# Designing a nanobody against the Arg122 face of a DUF6314 protein

Arg122 is a charged residue on a loop of the target, and much of this nanobody's third loop gathers around it. The target is a DUF6314 domain-containing protein from Pseudooceanicola, and the chain used here may be only one domain of it. The rest of the site is less polar: strand residues Met47, Met55, Gly57 and Val58, with Phe26 close by.

Target sequence: MNLNDFEGIWALERQVSNAIGPDAVFAGHARFVQDEEGLILTEEGRMTIEGQVPMQGVRQYLWRQEGADIVVLFDDGRFFHRFHPDGTPEAGHDCAPDVYQVAYDFTAWPVWTARWQVVGPRKDYLMTSRYTRA

Starting nanobody: QVQLQESGGGLVQAGGSLRLSCKASGIDTIFSQMTWYRQAPGKERELVALILADGFRFTVDSVKGRFTISRDNVQNTVYLEMNNLKPEDTAVYYCNAQSYDEPDDYWGQGTQVTVSS

Co-folded model of the target and the binder:
């Protein structure tokens, strides 16, 4: 696969398993839209944290093709991580003092998943996201 | 010493707009989370919106589509853009920040928002 295979709208279901706080679920959409250099990913949806008022959540990343790899940038252009969009790639990012690790699974395309493990002084959670064509 | 200073509050007619700012000073640290709370007289302080270090933003349903939280890391400032204001938005608005290194949160002194009908 390459960057353009992601373009369009995806249904997004996300679960957060939190070791030091309440669990959460998120349901919404991921939208990949072309910009001048690749795709802008916007994730938008509803976060439900146990025992709390539901919230609307939004985040953006920039996705870029570099050879056979996809490079993911934060919305201000700083590097986040890179991966090969095939099979079950893994990547990491040190945002000291936090450590981010992601495992993607593209083996059931067009259904794909991202599993994030985030560990730091105030964080200890596993976030699993499932993307399906909308 | 870290200090949070809110500004941008005031008196506004229903349907109007305000932009609140929360400037952090005293330390050159990126906060892990910055949050806007509000407290109306006689009520408990409630969460309004928050933004994480990775740019993930959240808002509560009562302000969905009307309030937007944003962050300027160069200015070390968090904003709350408030549109289509209603009388029930009247409250003191507080900025809160969590750092990576400190166990306690930081709080500003608050800024009053009053929405007249």
């Amino acid at each position: 696969m390459n960057l353009n295979d992601f373009e369009g709208i995806w249904a997004l279901e996300r679960q957060v398993s939190n070791a030091i706080g309440p669990d959460a679920v998120f349901a919404g959409h991921a939208r990949f839209v072309q910009d001048e250099e690749g795709l802008i990913l916007t994730e938008e949806g509803r976060m439900t944290i146990e025992g709390q008022v539901p919230m609307q959540g939004v985040r953006q990343y920039l996705w870029r093709q570099e050879g056979a790899d996809i490079v993911v940038l934060f919305d201000d252009g700083r590097f986040f991580h890179r991966f090969h969009p095939d099979g079950t790639p893994e990547a990491g990012h040190d945002c000291a003092p936090d450590v981010y690790q992601v495992a993607y699974d593209f083996t059931a395309w067009p259904v794909w998943t991202a599993r994030w493990q985030v560990v730091g002084p105030r964080k200890d959670y596993l976030m699993t996201s499932r993307y399906t064509r909308a | 010493q870290v200090q949070l200073q809110e500004s941008g509050g005031g008196l506004v007619q229903a349907g109007g707009s305000l932009r609140l700012s929360c400037k952090a000073s005293g330390i050159d640290t990126i906060f892990s989370q910055m949050t806007w709370y509000r407290q109306a007289p006689g009520k408990e302080r409630e969460l309004v919106a928050l933004i994480l270090a990775d740019g993930f933003r959240f808002t509560v349903d009562s302000v969905k589509g009307r309030f937007t939280i944003s962050r300027d890391n160069v200015q070390n400032t968090v904003y709350l853009e408030m549109n289509n204001l209603k009388p029930e938005d009247t409250a003191v608005y507080y900025c809160n920040a969590q750092s990576y290194d400190e166990p306690d949160d930081y709080w500003g002194q608050g800024t009053q928002v009053t929405v007249s009908s």

Numbering is sequential along each chain, not an antibody scheme. All structures are models, and binding effects are judged by computer, from a model's own scoring of the interface, not measured. Whether any of these designs really binds is unknown.

In the starting model, CDR2 lies along the target's strand. Phe56 covers Phe26, Gly57, Val58 and Arg59, while Phe58 sits over Met47, Met55 and Gly57. The backbones of Arg57 and Thr59 hydrogen-bond to the backbones of Val58 and Gln56. In CDR3, Tyr100 rests on Pro97 and Asp98, Gln98 lies against Arg122, and the backbones of Glu102 and Pro103 hydrogen-bond to Arg122.

Each trial below changes the running best, which at first is this starting design.

## Trial 1: S99K/D104F/D105T

Three CDR3 mutations arrive together: S99K, D104F and D105T. The set is computed to be strongly unfavorable, so the start remains the running best. All three original residues lightly touch the target's Arg122. Lys99 still does, but Phe104 and Thr105 have no lasting contact, and the backbone bond from Pro103 to Arg122 disappears. A likely reason is charge: the set removes two acids near an arginine and adds a lysine. The trial cannot say which mutation matters most.

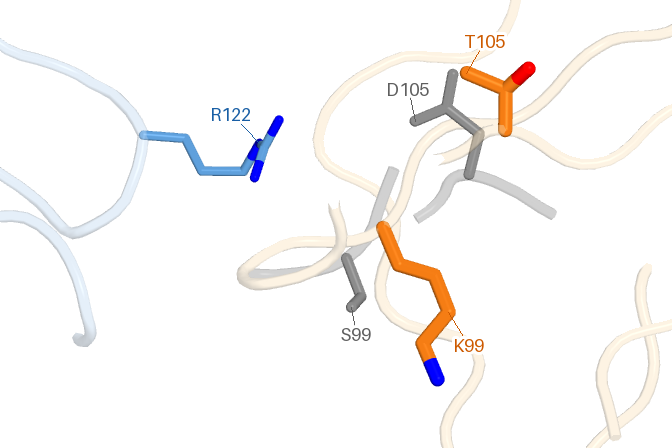
Close-up of S99K and D105T near the target's Arg122, with old side chains in gray, new ones in orange and the target in blue. Only one of the repeated predictions is pictured each time, with dashes for its possible hydrogen bonds; the description keeps to bonds found in a majority of the models.

## Trial 2: G55Y

This single mutation gives CDR2 a large aromatic side chain where it had none. G55Y is computed to be unfavorable, and the start is kept. Gly55 lightly touches the target's Val58 and Arg59. Tyr55 reaches Val58, Asp75, Asp76 and Arg78 instead, but only in passing. Perhaps the added bulk costs more than such loose contacts return.

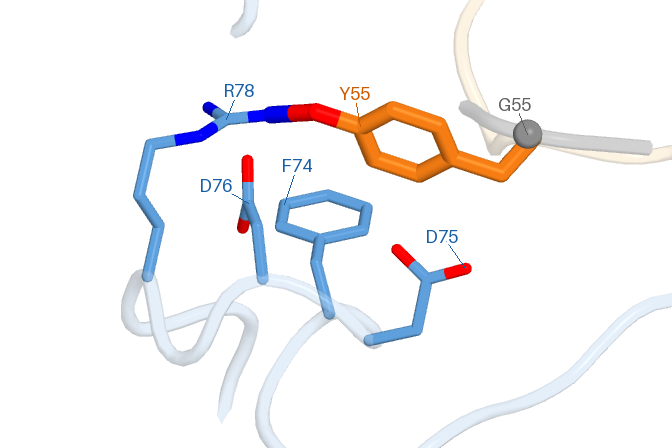
Close-up of G55Y with the target's Phe74, Asp75, Asp76 and Arg78.

## Trial 3: F56L

Here the central CDR2 aromatic becomes a smaller, still greasy residue. F56L is computed to be strongly unfavorable, and the running best does not change. Phe56 covers the target's Phe26, Gly57, Val58 and Arg59, whereas the model cannot place Leu56 with confidence. The smaller side chain may fill this patch less well, though the uncertain placement leaves that open.

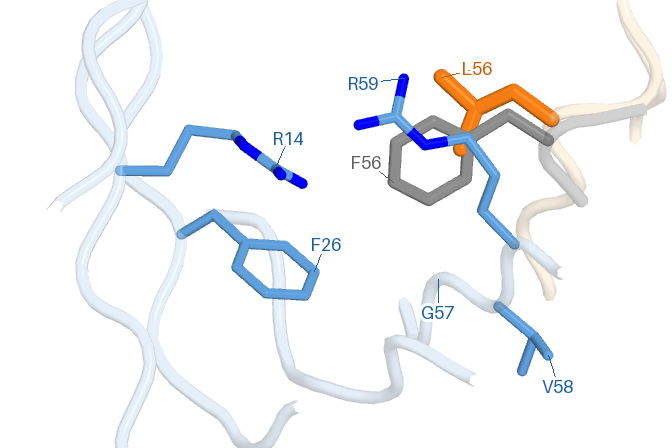
Close-up of F56L with the target's Arg14, Phe26, Gly57, Val58 and Arg59.

## Trial 4: T59L

T59L swaps a small polar residue of CDR2 for a larger greasy one. It is computed to be strongly unfavorable, so the start stays in place. Yet the listed contact survives: residue 59 still pairs backbone to backbone with the target's Gln56. The contacts therefore do not explain the drop. One possibility is that a greasy side chain suits the surroundings of Gln56 poorly.

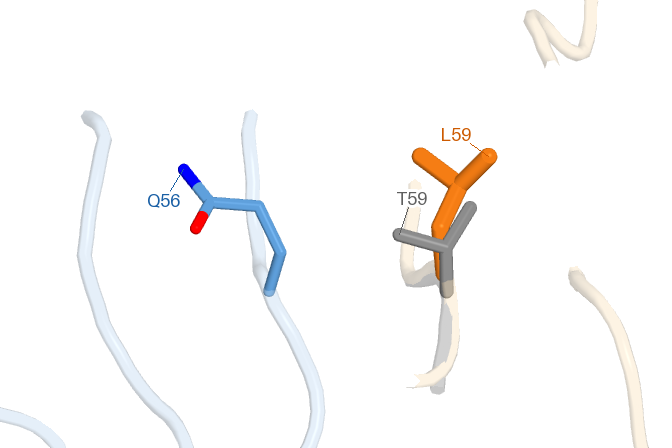
Close-up of T59L with the target's Gln56.

## Trial 5: R57W

The mutation replaces a charged CDR2 residue with the largest aromatic one. R57W is computed to be unfavorable, and the start carries on. Trp57 keeps the backbone pairing with the target's Val58 and adds side-chain contact with that same valine. Meanwhile, CDR3's Gln98 loses its place against Arg122. The bulk of tryptophan may disturb more than it contributes, but this is only an inference.

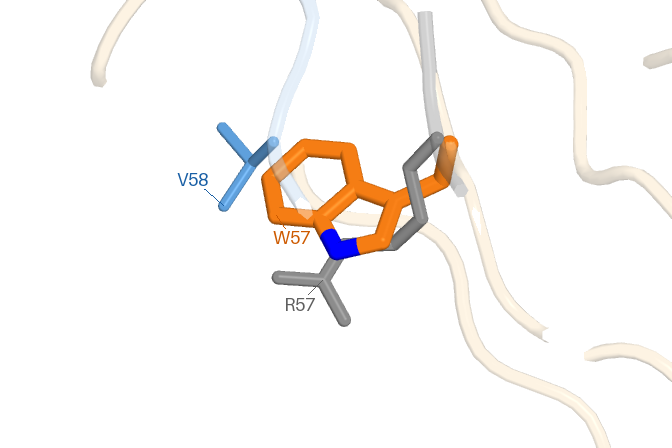
Close-up of R57W with the target's Val58.

## Trial 6: F58Y/D105S

One mutation adds a hydroxyl to a CDR2 aromatic, F58Y, and the other removes a CDR3 acid, D105S. Together they are computed to be strongly unfavorable; the running best is still the start. Phe58 sits over the target's Met47, Met55 and Gly57, and Asp105 lightly touches Arg122. Neither replacement is placed confidently. Added polarity beside two methionines and a lost negative charge near an arginine could both hurt, and the pair cannot be separated.

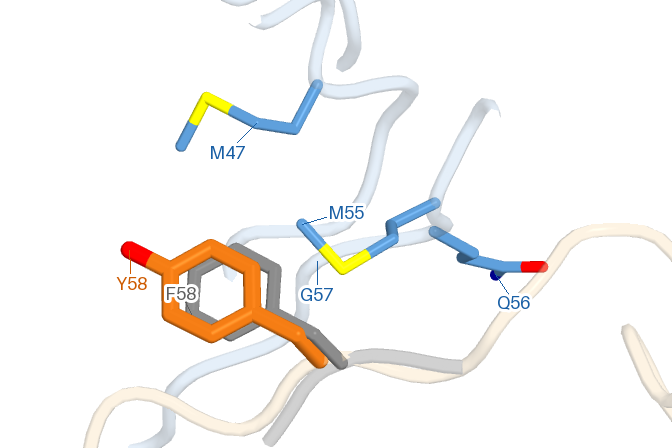
Close-up of F58Y with the target's Met47, Met55, Gln56 and Gly57.

## Trial 7: G55R/F58Y/D105N

F58Y returns, now with G55R beside it in CDR2 and D105N in CDR3. This set too is computed to be strongly unfavorable, leaving the start as the running best. The model gives no reliable position for any of the three new side chains, so contacts offer little guidance. Asparagine is close to aspartate in size but lacks its charge, which may matter near Arg122. The shares of the three mutations stay unknown.

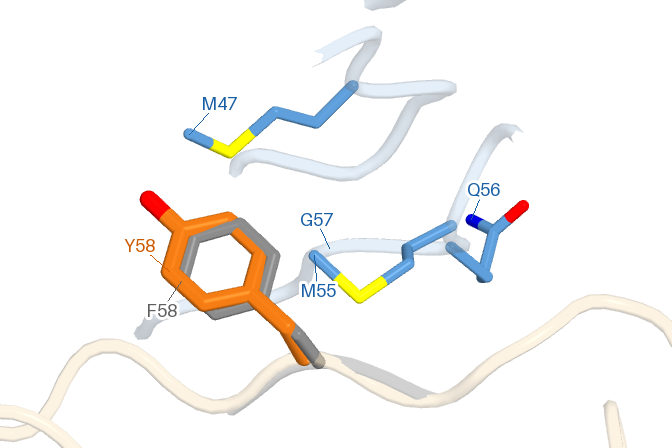
Close-up of F58Y with the target's Met47, Met55, Gln56 and Gly57.

## Trial 8: F58S/Y100W

F58S shrinks a CDR2 aromatic to a small polar residue, while Y100W enlarges one in CDR3. The pair is computed to be unfavorable, and the start holds. Ser58 gives up the methionines and hydrogen-bonds through its side chain to the backbone of the target's Gln56. Trp100 keeps Asp98 but loses Pro97. The binder's Leu47 and Phe56 move onto Met55 and Met47, apparently without making up for the lost greasy surface.

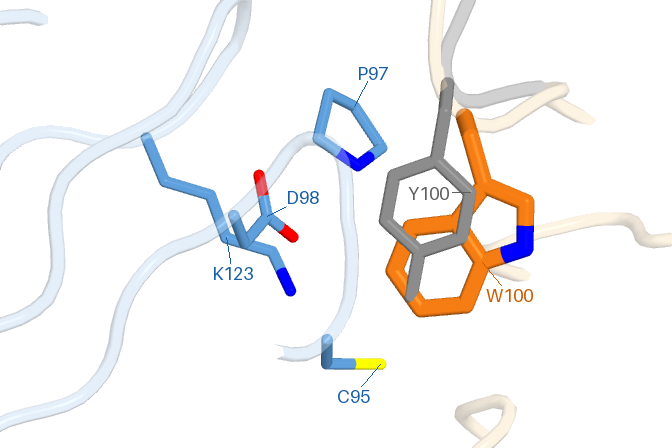
Close-up of Y100W with the target's Cys95, Pro97, Asp98 and Lys123.

## Trial 9: F58L/E102Y

CDR2 takes F58L, a greasy residue without the ring, and CDR3 takes E102Y, which trades an acid for an aromatic. The result is computed to be neutral, so nothing is carried forward. Leu58 still covers the target's Met47 and Met55, and Tyr102 keeps its backbone bond to Arg122. Asp54 gains a salt bridge with Arg59, while Phe56 leaves Phe26 and Gln98 leaves Arg122. These gains and losses may roughly cancel.

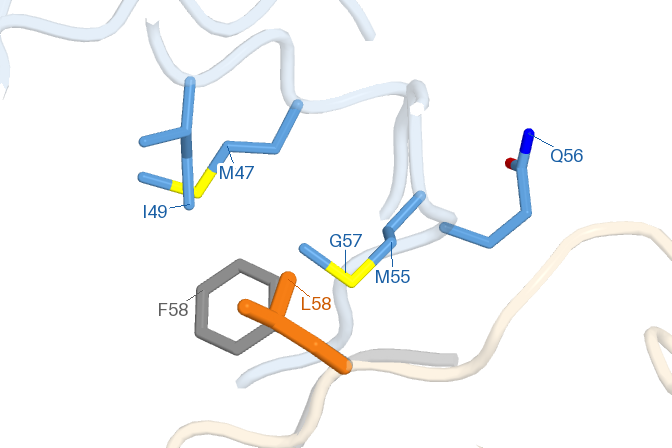
Close-up of F58L with the target's Met47, Ile49, Met55, Gln56 and Gly57.

## Trial 10: F56D/R57F/P103D

F56D puts an acid in the middle of CDR2, R57F sets an aromatic beside it, and P103D adds an acid to CDR3. The combination is computed to be strongly unfavorable, and the start remains. None of the three new side chains has a confident position. Asp56 replaces the phenylalanine that covered the target's Phe26 and Val58, a greasy patch where a small charged group is a plausible mismatch. Still, the trial does not isolate it.

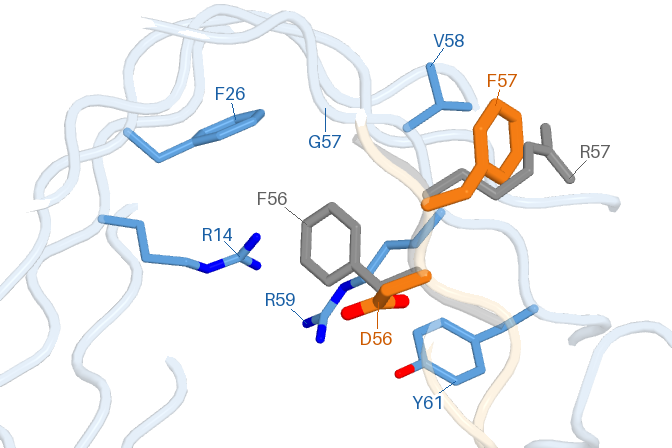
Close-up of F56D and R57F with the target's Arg14, Phe26, Gly57, Val58, Arg59 and Tyr61.

## Trial 11: F31N/Y100H/P103D

This set spans two loops: F31N in CDR1, with Y100H and P103D in CDR3. It is computed to be favorable and becomes the running best. Phe31 has no lasting contact, while Asn31 lightly touches the target's Cys95. His100 keeps Pro97 but not Asp98, and Asp103 only skims Arg122. Elsewhere, Ile30 settles on Arg78 and Asp54 forms a salt bridge with Arg59. That new charge pairing may help, though no single mutation can claim the gain.

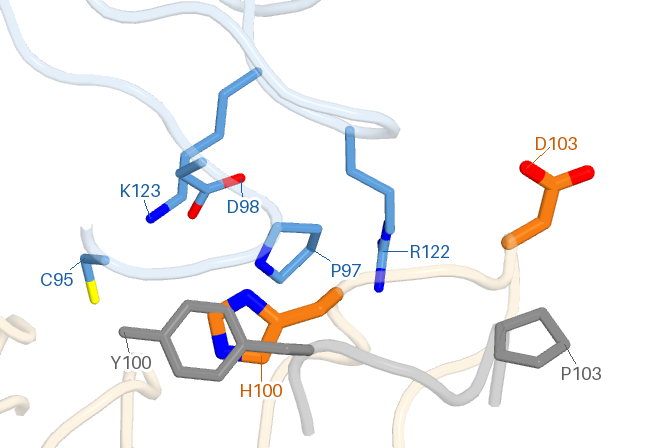
Close-up of Y100H and P103D with the target's Cys95, Pro97, Asp98, Arg122 and Lys123.

## Trial 12: F56M

CDR2's residue 56 changes alone, from an aromatic ring to a long, flexible, greasy chain. F56M is computed to be favorable and is carried forward. Met56 covers the same target residues as Phe56 did: Phe26, Gly57, Val58 and Arg59. The contact list thus shows no difference to account for the gain. Methionine's flexibility may let it fit this patch more easily.

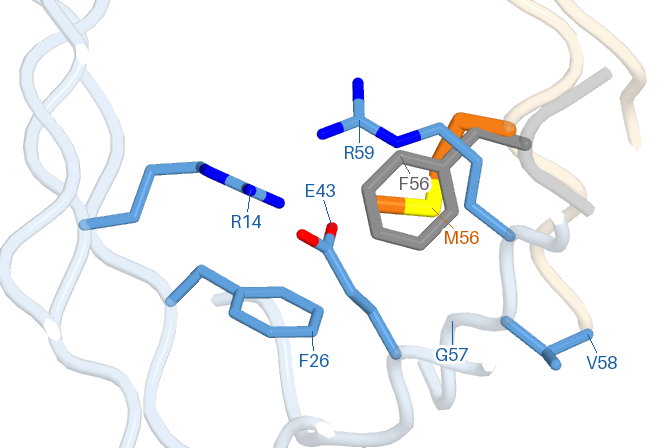
Close-up of F56M with the target's Arg14, Phe26, Glu43, Gly57, Val58 and Arg59.

## Trial 13: Q33I

Q33I turns a polar CDR1 residue into a greasy one. It is computed to be strongly unfavorable, and the Met56 design stays the running best. Neither Gln33 nor Ile33 has a lasting contact with the target, so any effect must be indirect. Three contacts vanish elsewhere: Asn31 with Cys95, the backbone bond from Asp54 to Tyr61, and the salt bridge between Asp105 and Arg122. Residue 33 may help support the loops, but the contacts do not show how.

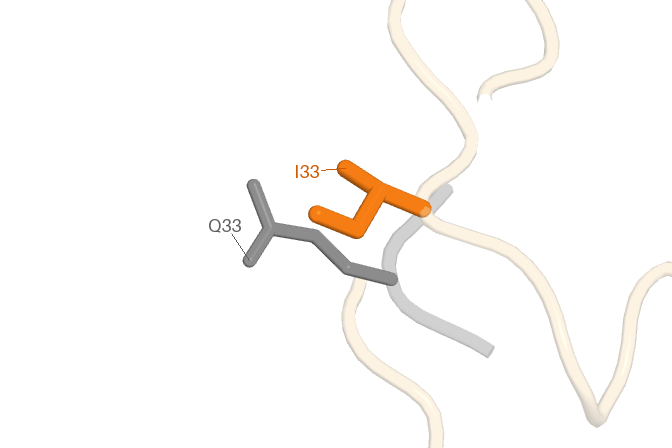
Close-up of Q33I, with no target residue close enough to be drawn.

## Trial 14: G55Y/R57T/S99F

G55Y comes back, joined by R57T in CDR2 and S99F in CDR3. The trio is computed to be strongly unfavorable and is not carried forward. There are gains: Tyr55 hydrogen-bonds to the target's Asp76 and Arg78, and Thr57 adds a side-chain hydrogen bond to the backbone of Val58. But Phe99 lies against Arg122 in place of Ser99's backbone bond, and Asn31, Asp54 and Met56 lose contacts with Cys95, Tyr61 and Val58. The new bonds seem not to repay those losses.

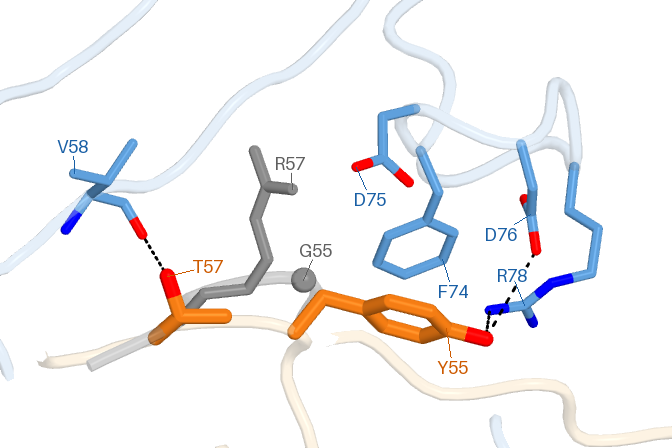
Close-up of G55Y and R57T with the target's Val58, Phe74, Asp75, Asp76 and Arg78.

## Trial 15: I30F/F58I

An aromatic enters CDR1 with I30F, and one leaves CDR2 with F58I. The pair is computed to be favorable and becomes the new running best. Phe30 rests on the target's Arg78, as Ile30 did. Ile58 keeps Met55 but gives up Met47 and Gly57. Around them, Leu47 takes up Met55 as Leu50 leaves it, Val60 reaches Val53, and Asp61 pairs backbone to backbone with Pro54. The smaller residue 58 may allow this rearrangement, but the two mutations are not separated.

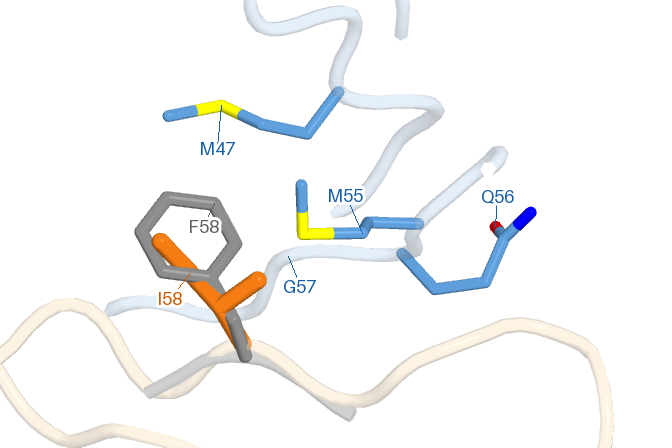
Close-up of F58I with the target's Met47, Met55, Gln56 and Gly57.

## Trial 16: G55Y

G55Y is tried alone again, now on the improved design. This time it is computed to be neutral, and the running best is unchanged. Tyr55 rests on the target's Phe74, Asp75 and Asp76 and hydrogen-bonds to Asp76. The binder's Arg71 also no longer sits near the like-charged Arg78. Why these apparent gains bring no benefit is not visible in the contacts; the cost of added bulk may offset them.

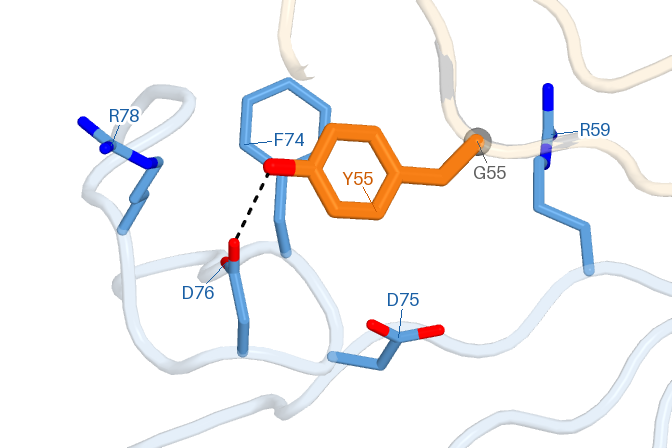
Close-up of G55Y with the target's Arg59, Phe74, Asp75, Asp76 and Arg78.

## Trial 17: M56E/S99E

Two acids come in, M56E in CDR2 and S99E in CDR3. They are computed to be strongly unfavorable, and the running best stands. Glu56 keeps only Arg59 of the four target residues Met56 covered. Glu99 has no lasting contact, where Ser99's backbone had bonded to Arg122, and the salt bridge from Asp105 to Arg122 is gone too. A charged side chain probably suits Phe26 and Val58 poorly, even with an arginine nearby, though S99E shares the result.

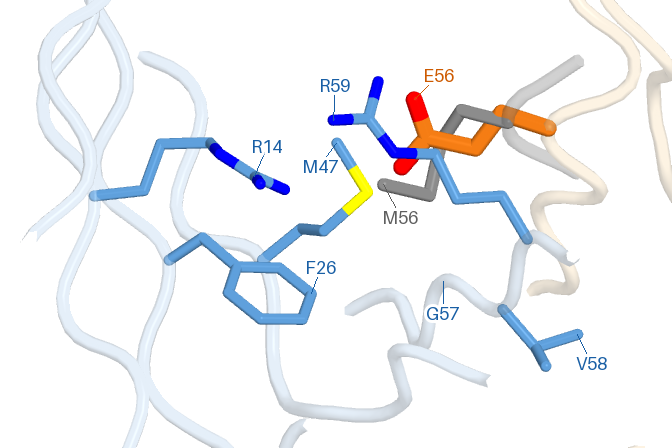
Close-up of M56E with the target's Arg14, Phe26, Met47, Gly57, Val58 and Arg59.

## Trial 18: N31L/D54L/S99E

N31L and D54L make CDR1 and CDR2 greasier, while S99E repeats the acid in CDR3. The set is computed to be strongly unfavorable and is dropped. Leu31 stays on the target's Cys95. Leu54 keeps its backbone bond to Tyr61 and gains Phe74, Phe80 and the target's Tyr100, but loses the salt bridge with Arg59. In CDR3, the backbone bonds of residues 99 and 102 to Arg122 vanish. Lost polar pairing may outweigh the new greasy contact.

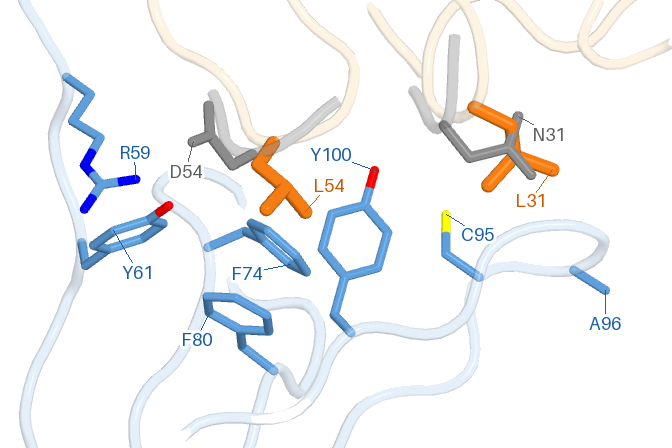
Close-up of N31L and D54L with the target's Arg59, Tyr61, Phe74, Phe80, Cys95, Ala96 and Tyr100.

## The final design

The overall best is the design from trial 15. It carries I30F, F31N, F56M, F58I, Y100H and P103D, and is computed to be strongly favorable relative to the start.

Final nanobody: QVQLQESGGGLVQAGGSLRLSCKASGIDTFNSQMTWYRQAPGKERELVALILADGMRITVDSVKGRFTISRDNVQNTVYLEMNNLKPEDTAVYYCNAQSHDEDDDYWGQGTQVTVSS

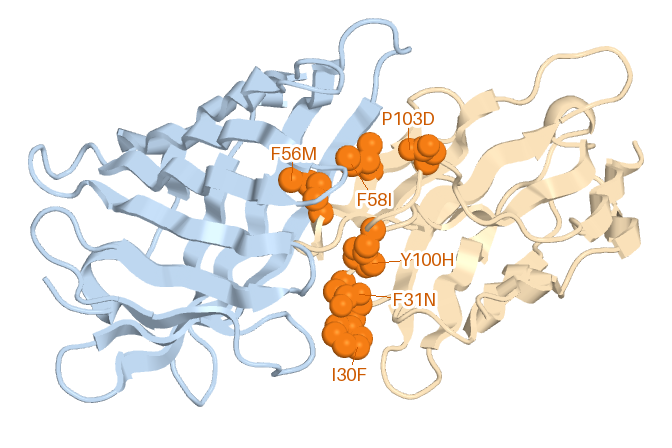
The whole final complex, with the target in pale blue, the binder in pale orange and the side chains that differ from the start as orange spheres.

## What this target wants from a binder

The predictions favor a CDR2 that lies along the target's strand with greasy side chains facing out at two positions. Position 56 has the clearest evidence, because two mutations there are tested alone: methionine does better than phenylalanine, and leucine does much worse. Acids at 56 appear only in failing sets. At position 58, isoleucine is in a favorable pair and leucine in a neutral one, while tyrosine and serine appear only in unfavorable sets. A greasy residue without a polar group looks safest.

Between and beside them, Arg57 and Thr59 are best left alone. Their backbone pairing with Val58 and Gln56 survives some mutations that still score worse, so that pairing is not enough by itself. Gly55 gains nothing from tyrosine, even when the new side chain finds partners. Asp54, facing Arg59, is worth keeping, though its loss is tested only in company.

Around Arg122, the predictions favor keeping Ser99 and the acid at 105: every set that replaces either one is strongly unfavorable, but none isolates it. Position 103 is less clear, since aspartate there occurs in both a failing set and a favorable one. In CDR1, Phe30 on Arg78 and Asn31 on Cys95 belong to the best design, and Gln33 should stay polar despite touching nothing. Above all, avoid charge over the Phe26 and Val58 patch, and avoid judging a mutation only by the contacts it adds.